Mutations in a minibinder directed at a Lysobacter DoxX family protein

A lone arginine stands out in the binding site of this DoxX family protein from Lysobacter, amid a mostly helical surface rich in leucine, alanine and tryptophan. The binder has 67 residues and meets the site with its first helix. All structures and binding outcomes here are predicted by computation, and none comes from an experiment.

Target sequence: MERNAGWLAGRVLVASVFIAMGSYRLLAWAGGEAIGSAAVIASTAELLLGLAMAAGWQLRWTATLAAVAMLVDALVSHPFWSFEGAQRGAQLLHFMKNVSIIGGLLLLAFANRHRHH

Starting binder sequence: DGRGTIAATILTTSGIWLARALTKEILEDEGFSDEEVAEGVEAVTEILEKPKAKILRIARKIDAAQQ

Computed backbone of the complex, before any changes:
């Protein structure tokens, strides 16, 4: 039925960015990349946050924390107002992708009513 | 051990945890009994043990090559 399967798929797909990027950075570190210990910890936390959301664990809190992280990322990494020309447009696109992901995360956080027991 | 082993341990342990959690949720949603759910979760866990062992062996080789 579309209700449970669609919910599960959407939850896993939204979480996939966190899992993929956390895994990618952790594997880069394992392969010898010179990244600081703070970046390794942040990447591990990102991975674990994504895994928790994919599993549906404490989704109200994990999806809200992820939304806050995506907002911080948008402000730090994609400050489109500081760019001009084509660079501004590109940064605005990335910023708005983060905003869209935040929307999905808030839907996950507030759709927490039907937990299986 | 080195970086490869640490990363592989994190990924395999958390990956198996996720696989068990999703299997449990899917089987419960399909209406299987608690016993049937437990059997399915353990079957998935057993299937994943060989890939886990292989990934850990690869990670140790990577660590050895970087010494």
């Amino acid at each position: 039925m579309e209700r449970n399967a669609g919910w599960l798929a959407g939850r896993v797909l939204v979480a996939s960015v966190f899992i993929a990027m956390g895994s990618y950075r952790l594997l880069a570190w394992a392969g010898g990349e010179a990244i600081g210990s703070a970046a390794v910890i942040a990447s591990t936390a990102e991975l674990l946050l994504g895994l928790a959301m994919a599993a549906g664990w404490q989704l109200r809190w994990t999806a809200t924390l992820a939304a806050v992280a995506m907002l911080v990322d948008a402000l730090v990494s994609h400050p489109f107002w500081s760019f001009e020309g084509a660079q501004r447009g590109a940064q605005l696109l990335h910023f708005m992708k983060n905003v869209s992901i935040i929307g999905g995360l808030l839907l996950l956080a507030f759709a927490n009513r039907h937990r299986h027991h | 051990d080195g970086r490869g082993t640490i990363a592989a341990t994190i990924l395999t342990t958390s990956g198996i945890w996720l696989a068990r959690a999703l299997t449990k949720e899917i089987l419960e949603d399909e209406g299987f009994s608690d016993e049937e759910v437990a059997e399915g979760v353990e079957a998935v866990t057993e299937i994943l043990e060989k890939p886990k062992a292989k990934i850990l062996r690869i990670a140790r080789k990577i660590d050895a090559a970087q010494q």

Each variant is built on, and compared with, the best design so far, called the parent sequence. Mutations always refer to binder residues.

(1) R3M+E25D makes predicted binding much weaker, and the complex cannot be placed with confidence. In the parent, binder R3 hydrogen-bonds to the backbone of target W29 and E33 and packs against target W29 and A30, while binder E25 forms a salt bridge with target R11. Methionine lacks arginine's side-chain donors and aspartate is shorter than glutamate, so either could be responsible.

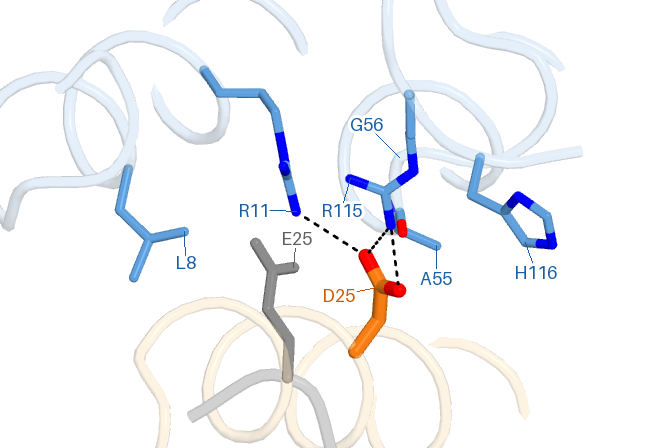
E25D near target L8, R11 and A55, with the old side chain gray, the new one orange and target residues blue. These views use one predicted model apiece and draw its polar contacts as dashes; the text goes by what most predictions agree on, which may be fewer bonds.

(2) With I10L+L22F, predicted binding is much weaker and no reliable pose emerges. In the parent, binder I10 rests against target L26 and T44, and binder L22 grazes target L8, R11, A54 and A55. Both positions stay hydrophobic, which suggests a problem of shape or size, though the two effects cannot be separated.

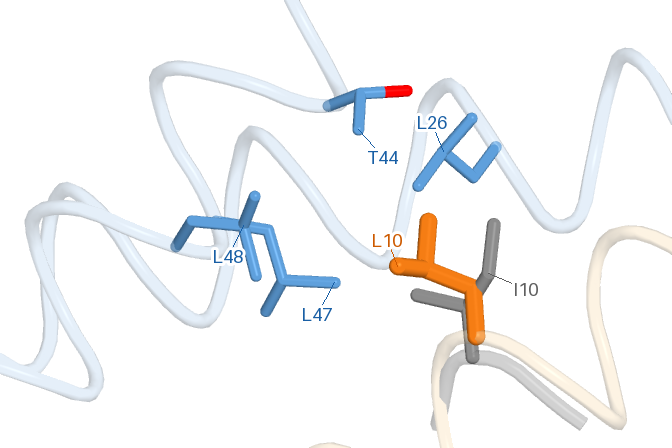
I10L with target L26, T44, L47 and L48.

(3) R3Y alone gives much weaker predicted binding, with no dependable placement. Arginine offers several donors on a flexible chain, well suited to backbone carbonyls around target W29 and E33. A rigid ring with one hydroxyl probably cannot reproduce that arrangement.

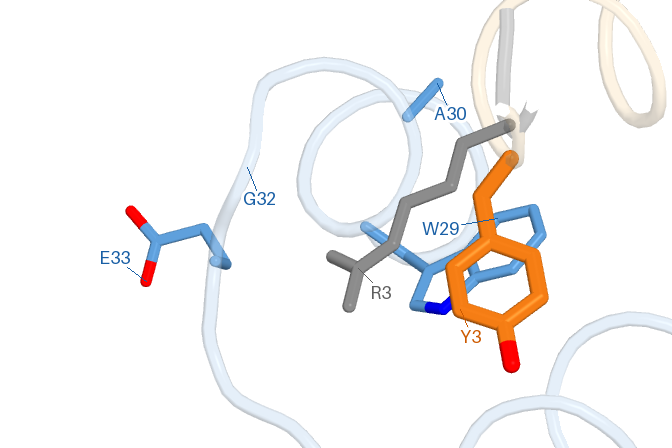
R3Y, laid onto the parent's pose, with target W29, A30, G32 and E33.

(4) Predicted binding is stronger with A7V. The binder's alanine touches only target L26, whereas valine also reaches target L27, W29 and A30, apparently filling spare room in a nonpolar patch. Binder W17 gains contact with target L51, while binder I10 loses its packing on target L26 and T44. This variant becomes the parent sequence.

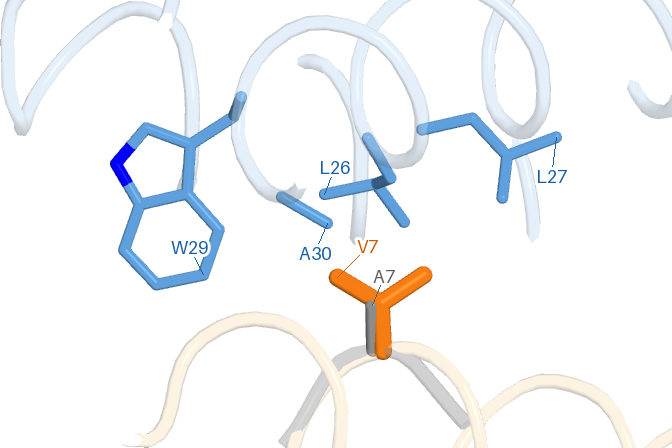
A7V with target L26, L27, W29 and A30.

(5) L11T+D29N leaves predicted binding much weaker and the pose uncertain. In the parent, binder L11 lies against target L27, and binder D29 only brushes target N4. Threonine shortens a hydrophobic side chain and adds a hydroxyl, while asparagine removes a charge; the share of each is unresolved.

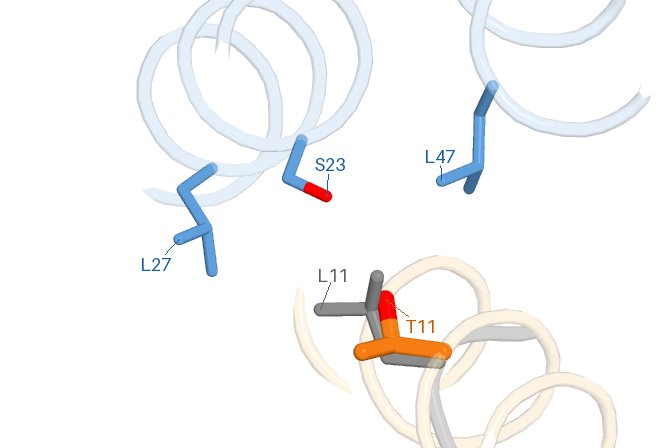
L11T, laid onto the parent's pose, with target S23, L27 and L47.

(6) For E25D by itself, predicted binding is much weaker, and no trustworthy complex is found. The negative charge is retained but sits one methylene closer to the binder's backbone. The salt bridge to target R11 therefore seems to depend on glutamate's reach as well as its charge.

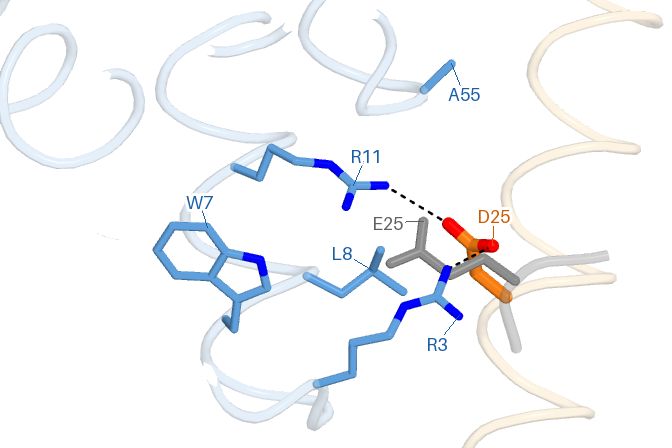
E25D with target W7, L8, R11 and A55.

(7) I6M yields much weaker predicted binding, without a well-defined pose. In the parent, binder I6 packs against target W29. Methionine is also nonpolar, but its flexible chain may offer the indole ring a less settled surface than a stiffer side chain does.

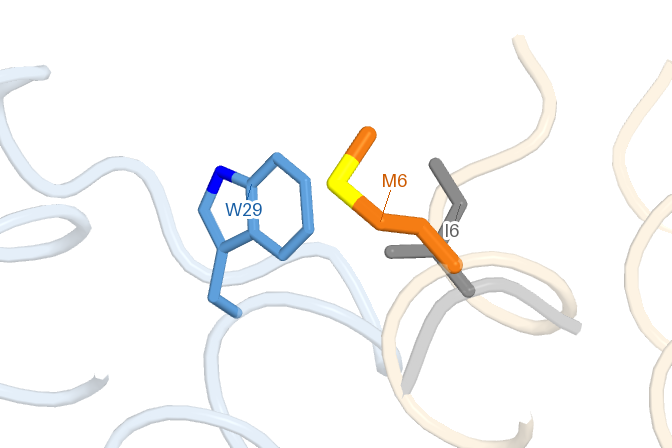
I6M beside target W29.

(8) Under S14G+K54R, predicted binding is stronger. Binder S14 packs on target L51, which glycine scarcely reaches, and position 54, in the binder's second helix, has no lasting target contact as either residue. Binder L11 gains contact with target L47, and binder W17 with target W57. Removing the serine may let the helices settle closer, but neither mutation is tested alone. Both enter the parent sequence.

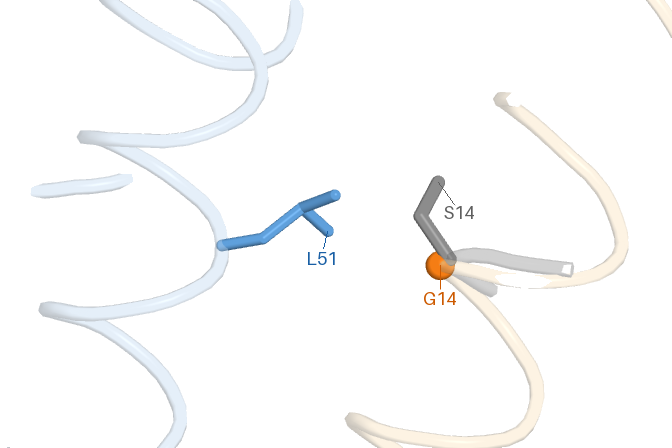
S14G beside target L51.

(9) G4V makes predicted binding stronger. Glycine at this position near the start of the binding helix hardly meets target A30, whereas valine packs against it, plausibly adding useful nonpolar contact. The gain comes even though binder I6 loses its packing on target W29 and binder L11 its packing on target L27. The mutation is carried forward.

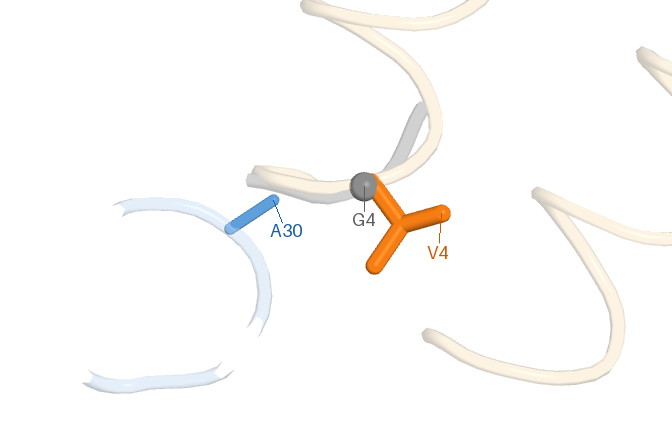
G4V beside target A30.

(10) Predicted binding is weaker with D29H. Binder D29 packs against target N4 in the current parent, and histidine contacts target R3 instead. A small acidic residue may suit this polar, arginine-bearing end of the target better than a larger, mostly neutral ring. The parent keeps D29.

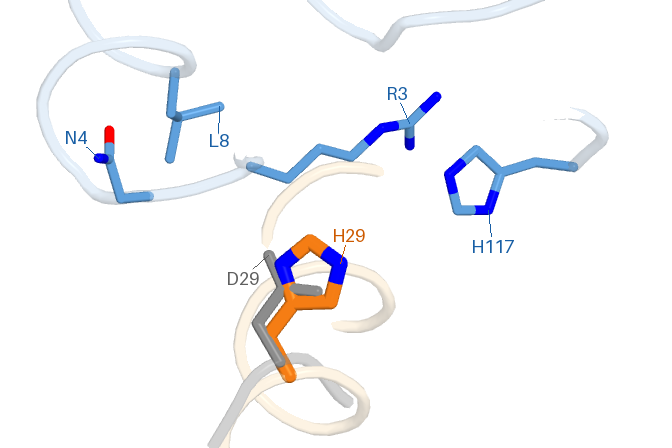
D29H with target R3, N4, L8 and H117.

(11) R3A+W17Y results in much weaker predicted binding and no credible pose. Alanine removes the arginine that, in the parent, bonds to the backbone of target W29 and packs on target W29 and A30. Tyrosine replaces the broad indole of binder W17, which spans target L51, A52, A55 and W57. Either loss could account for the outcome.

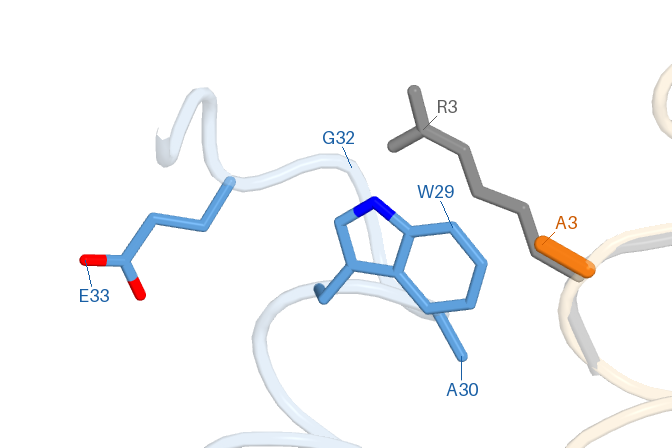
R3A, laid onto the parent's pose, with target W29, A30, G32 and E33.

(12) With E25L, predicted binding is much weaker, and the binder's placement is unresolved. Leucine cannot form the salt bridge with target R11. Taken with E25D, this suggests that the position needs both a carboxylate and the length to deliver it.

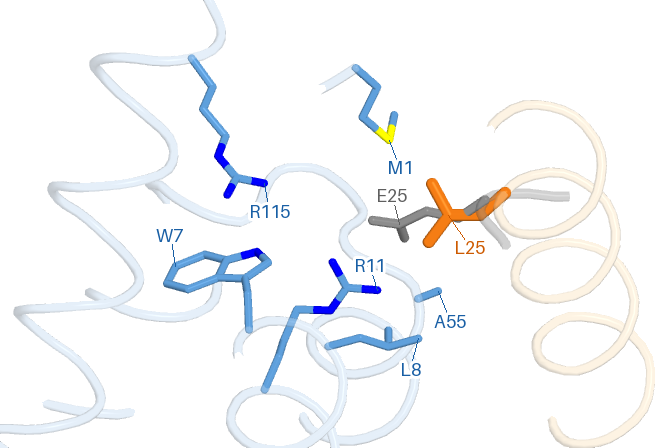
E25L with target W7, L8, R11 and A55.

(13) The reversion V7A gives weaker predicted binding. Binder V7 contacts target L26, L27 and W29, and alanine retains only L26. Binder I6, I10 and L11 regain packing on target W29, L26 and L27, respectively, but this apparently does not make up for the smaller side chain. V7 stays in the parent sequence.

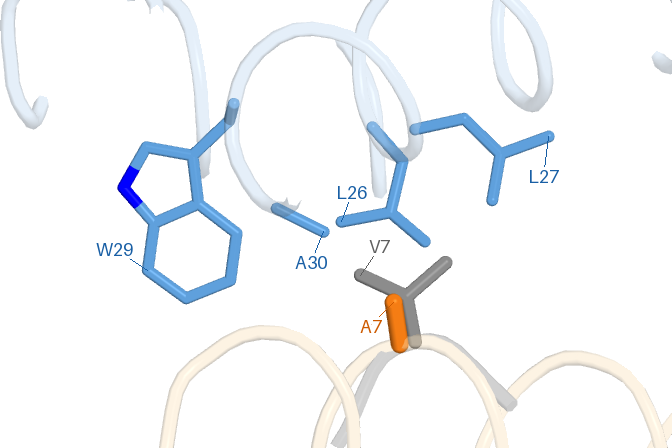
V7A with target L26, L27, W29 and A30.

(14) Predicted binding is much weaker for L18W, which has no convincing pose. In the parent, binder L18 sits against target L51, A54 and A55. The two alanines lie close to the target's helical backbone, and an indole is probably too bulky for the space that leucine occupies there.

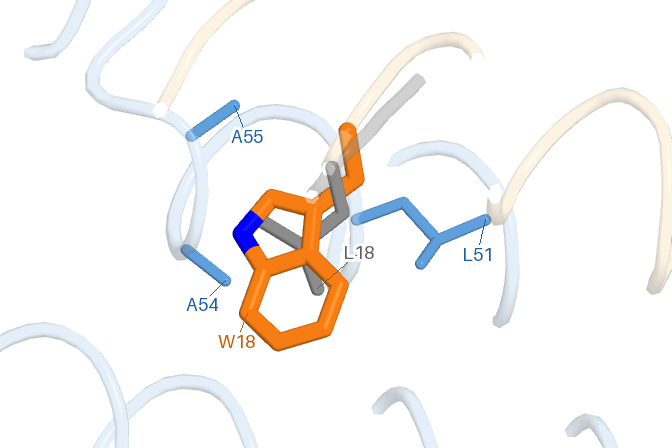
L18W with target L51, A54 and A55.

(15) I10F+W17Y makes predicted binding much weaker, leaving the arrangement of the chains in doubt. Binder I10 only skims target T44 and L47 in the parent, and phenylalanine may crowd that spot. Tyrosine offers less ring surface than tryptophan to target L51, A52, A55 and W57. Both variants containing W17Y fare poorly, but each carries a second mutation.

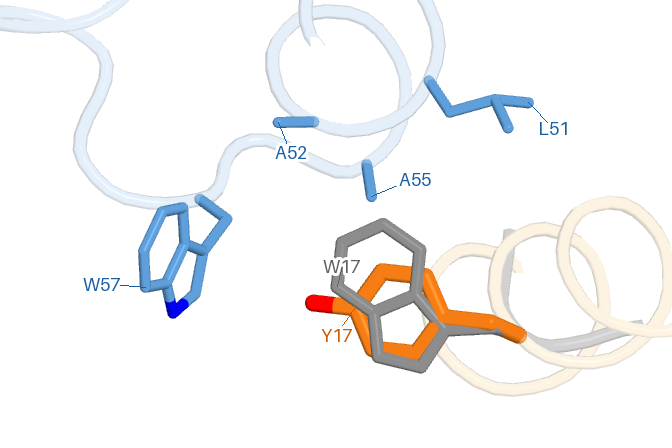
W17Y with target L51, A52, A55 and W57.

(16) For L11T alone, predicted binding is weaker. Binder L11 packs against target L47, whereas the shorter, more polar threonine makes only marginal contact, consistent with a need for hydrophobic reach. The decline is milder than for L11T+D29N, although the parents differ. Leucine is retained.

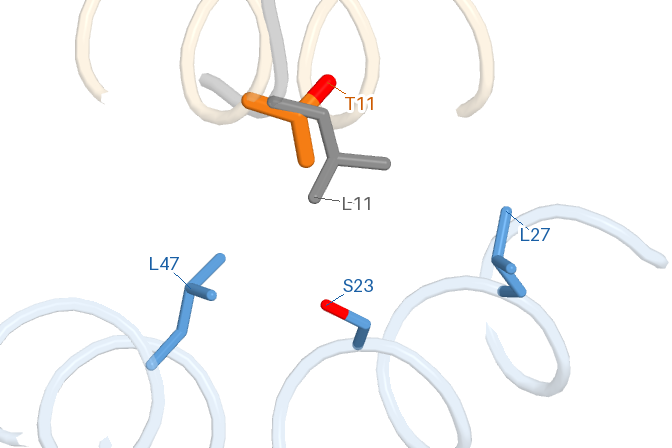
L11T with target S23, L27 and L47.

(17) L18F gives much weaker predicted binding. Phenylalanine contacts the same target residues as leucine: L51, A54 and A55. However, binder W17 loses target L51 and binder A21 loses target A55, while binder I6 gains target W29 and binder L22 gains target L8. The contacts alone do not explain so large a decline, though the ring may displace its neighbours.

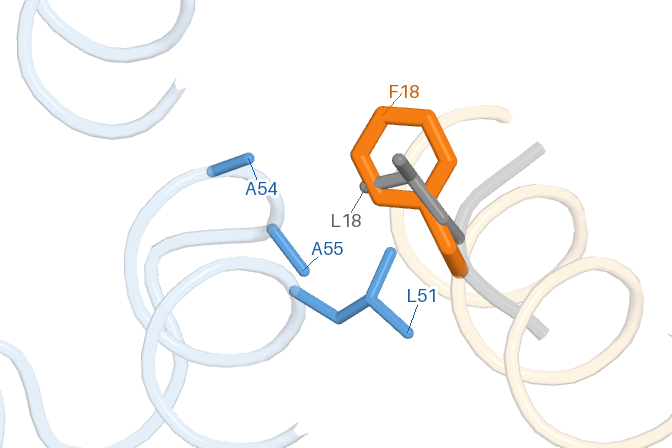
L18F with target L51, A54 and A55.

(18) With R3E+L18G, predicted binding is much weaker and no pose is secure. Glutamate reverses the charge of binder R3 and cannot donate a side-chain hydrogen bond to the backbone of target W29. Glycine removes the side chain covering target L51, A54 and A55 and may loosen the helix. Their separate effects are unknown.

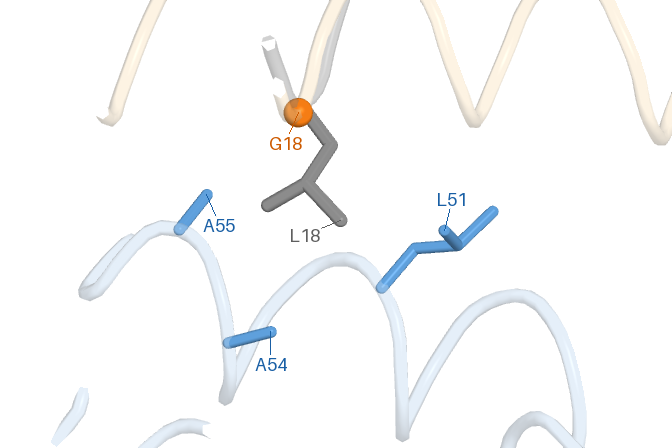
L18G, laid onto the parent's pose, with target L51, A54 and A55.

(19) Predicted binding is stronger with D1S+I6F. Position 1, in a loop at the binder's terminus, makes no persistent target contact before or after. Binder I6 only grazes target W29, whereas phenylalanine packs against it, and binder I10 gains contact with target L47. A rigid aromatic ring may suit the indole better than flexible methionine does, but a contribution from D1S cannot be excluded. Both mutations are kept.

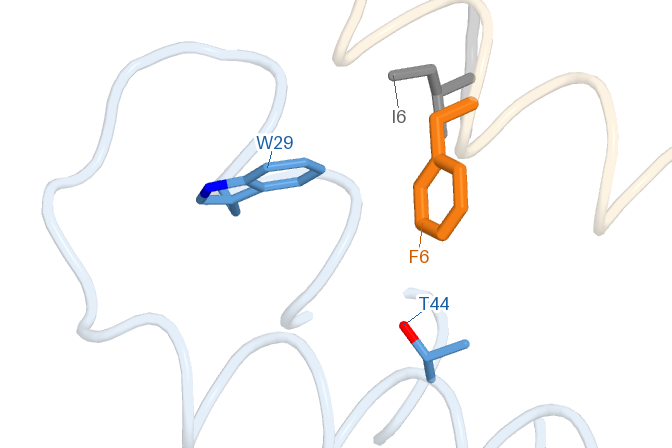
I6F with target W29 and T44.

Variant 19 is the best design overall, carrying D1S+G4V+I6F+A7V+S14G+K54R. Its predicted binding is much stronger than that of the starting binder, and its interface is modelled with confidence.

Final binder sequence: SGRVTFVATILTTGGIWLARALTKEILEDEGFSDEEVAEGVEAVTEILEKPKARILRIARKIDAAQQ

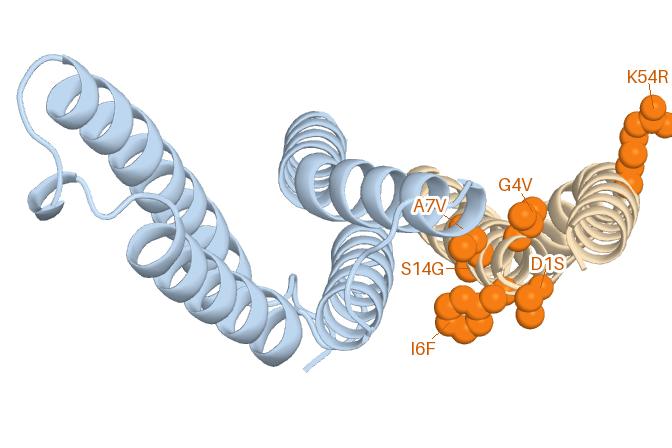
The final complex, with the target pale blue, the binder pale orange and side chains that differ from the start as orange spheres.

The predictions favor a helix with a hydrophobic face and a charged anchor toward each end. Binder R3 hydrogen-bonds to the backbone of target W29, and binder E25 pairs with target R11. Every variant altering either has much weaker predicted binding, even when aspartate preserves the charge at 25.

Around target L26, L27, W29 and A30, the predictions favor valine at binder positions 4 and 7 over smaller residues, and phenylalanine at 6, tested only alongside D1S. Binder I10 and L11 cover target L47, while binder W17 and L18 cover the patch formed by target L51, A52, A54, A55 and W57; the evidence for I10 and W17 comes only from paired mutations. Binder A21, I26 and D29 complete the interface against target A55, L8 and N4, respectively. Beyond changes to the anchors, the substitutions to avoid on these predictions are aromatic rings at binder position 18, methionine at 6, threonine at 11 and histidine at 29.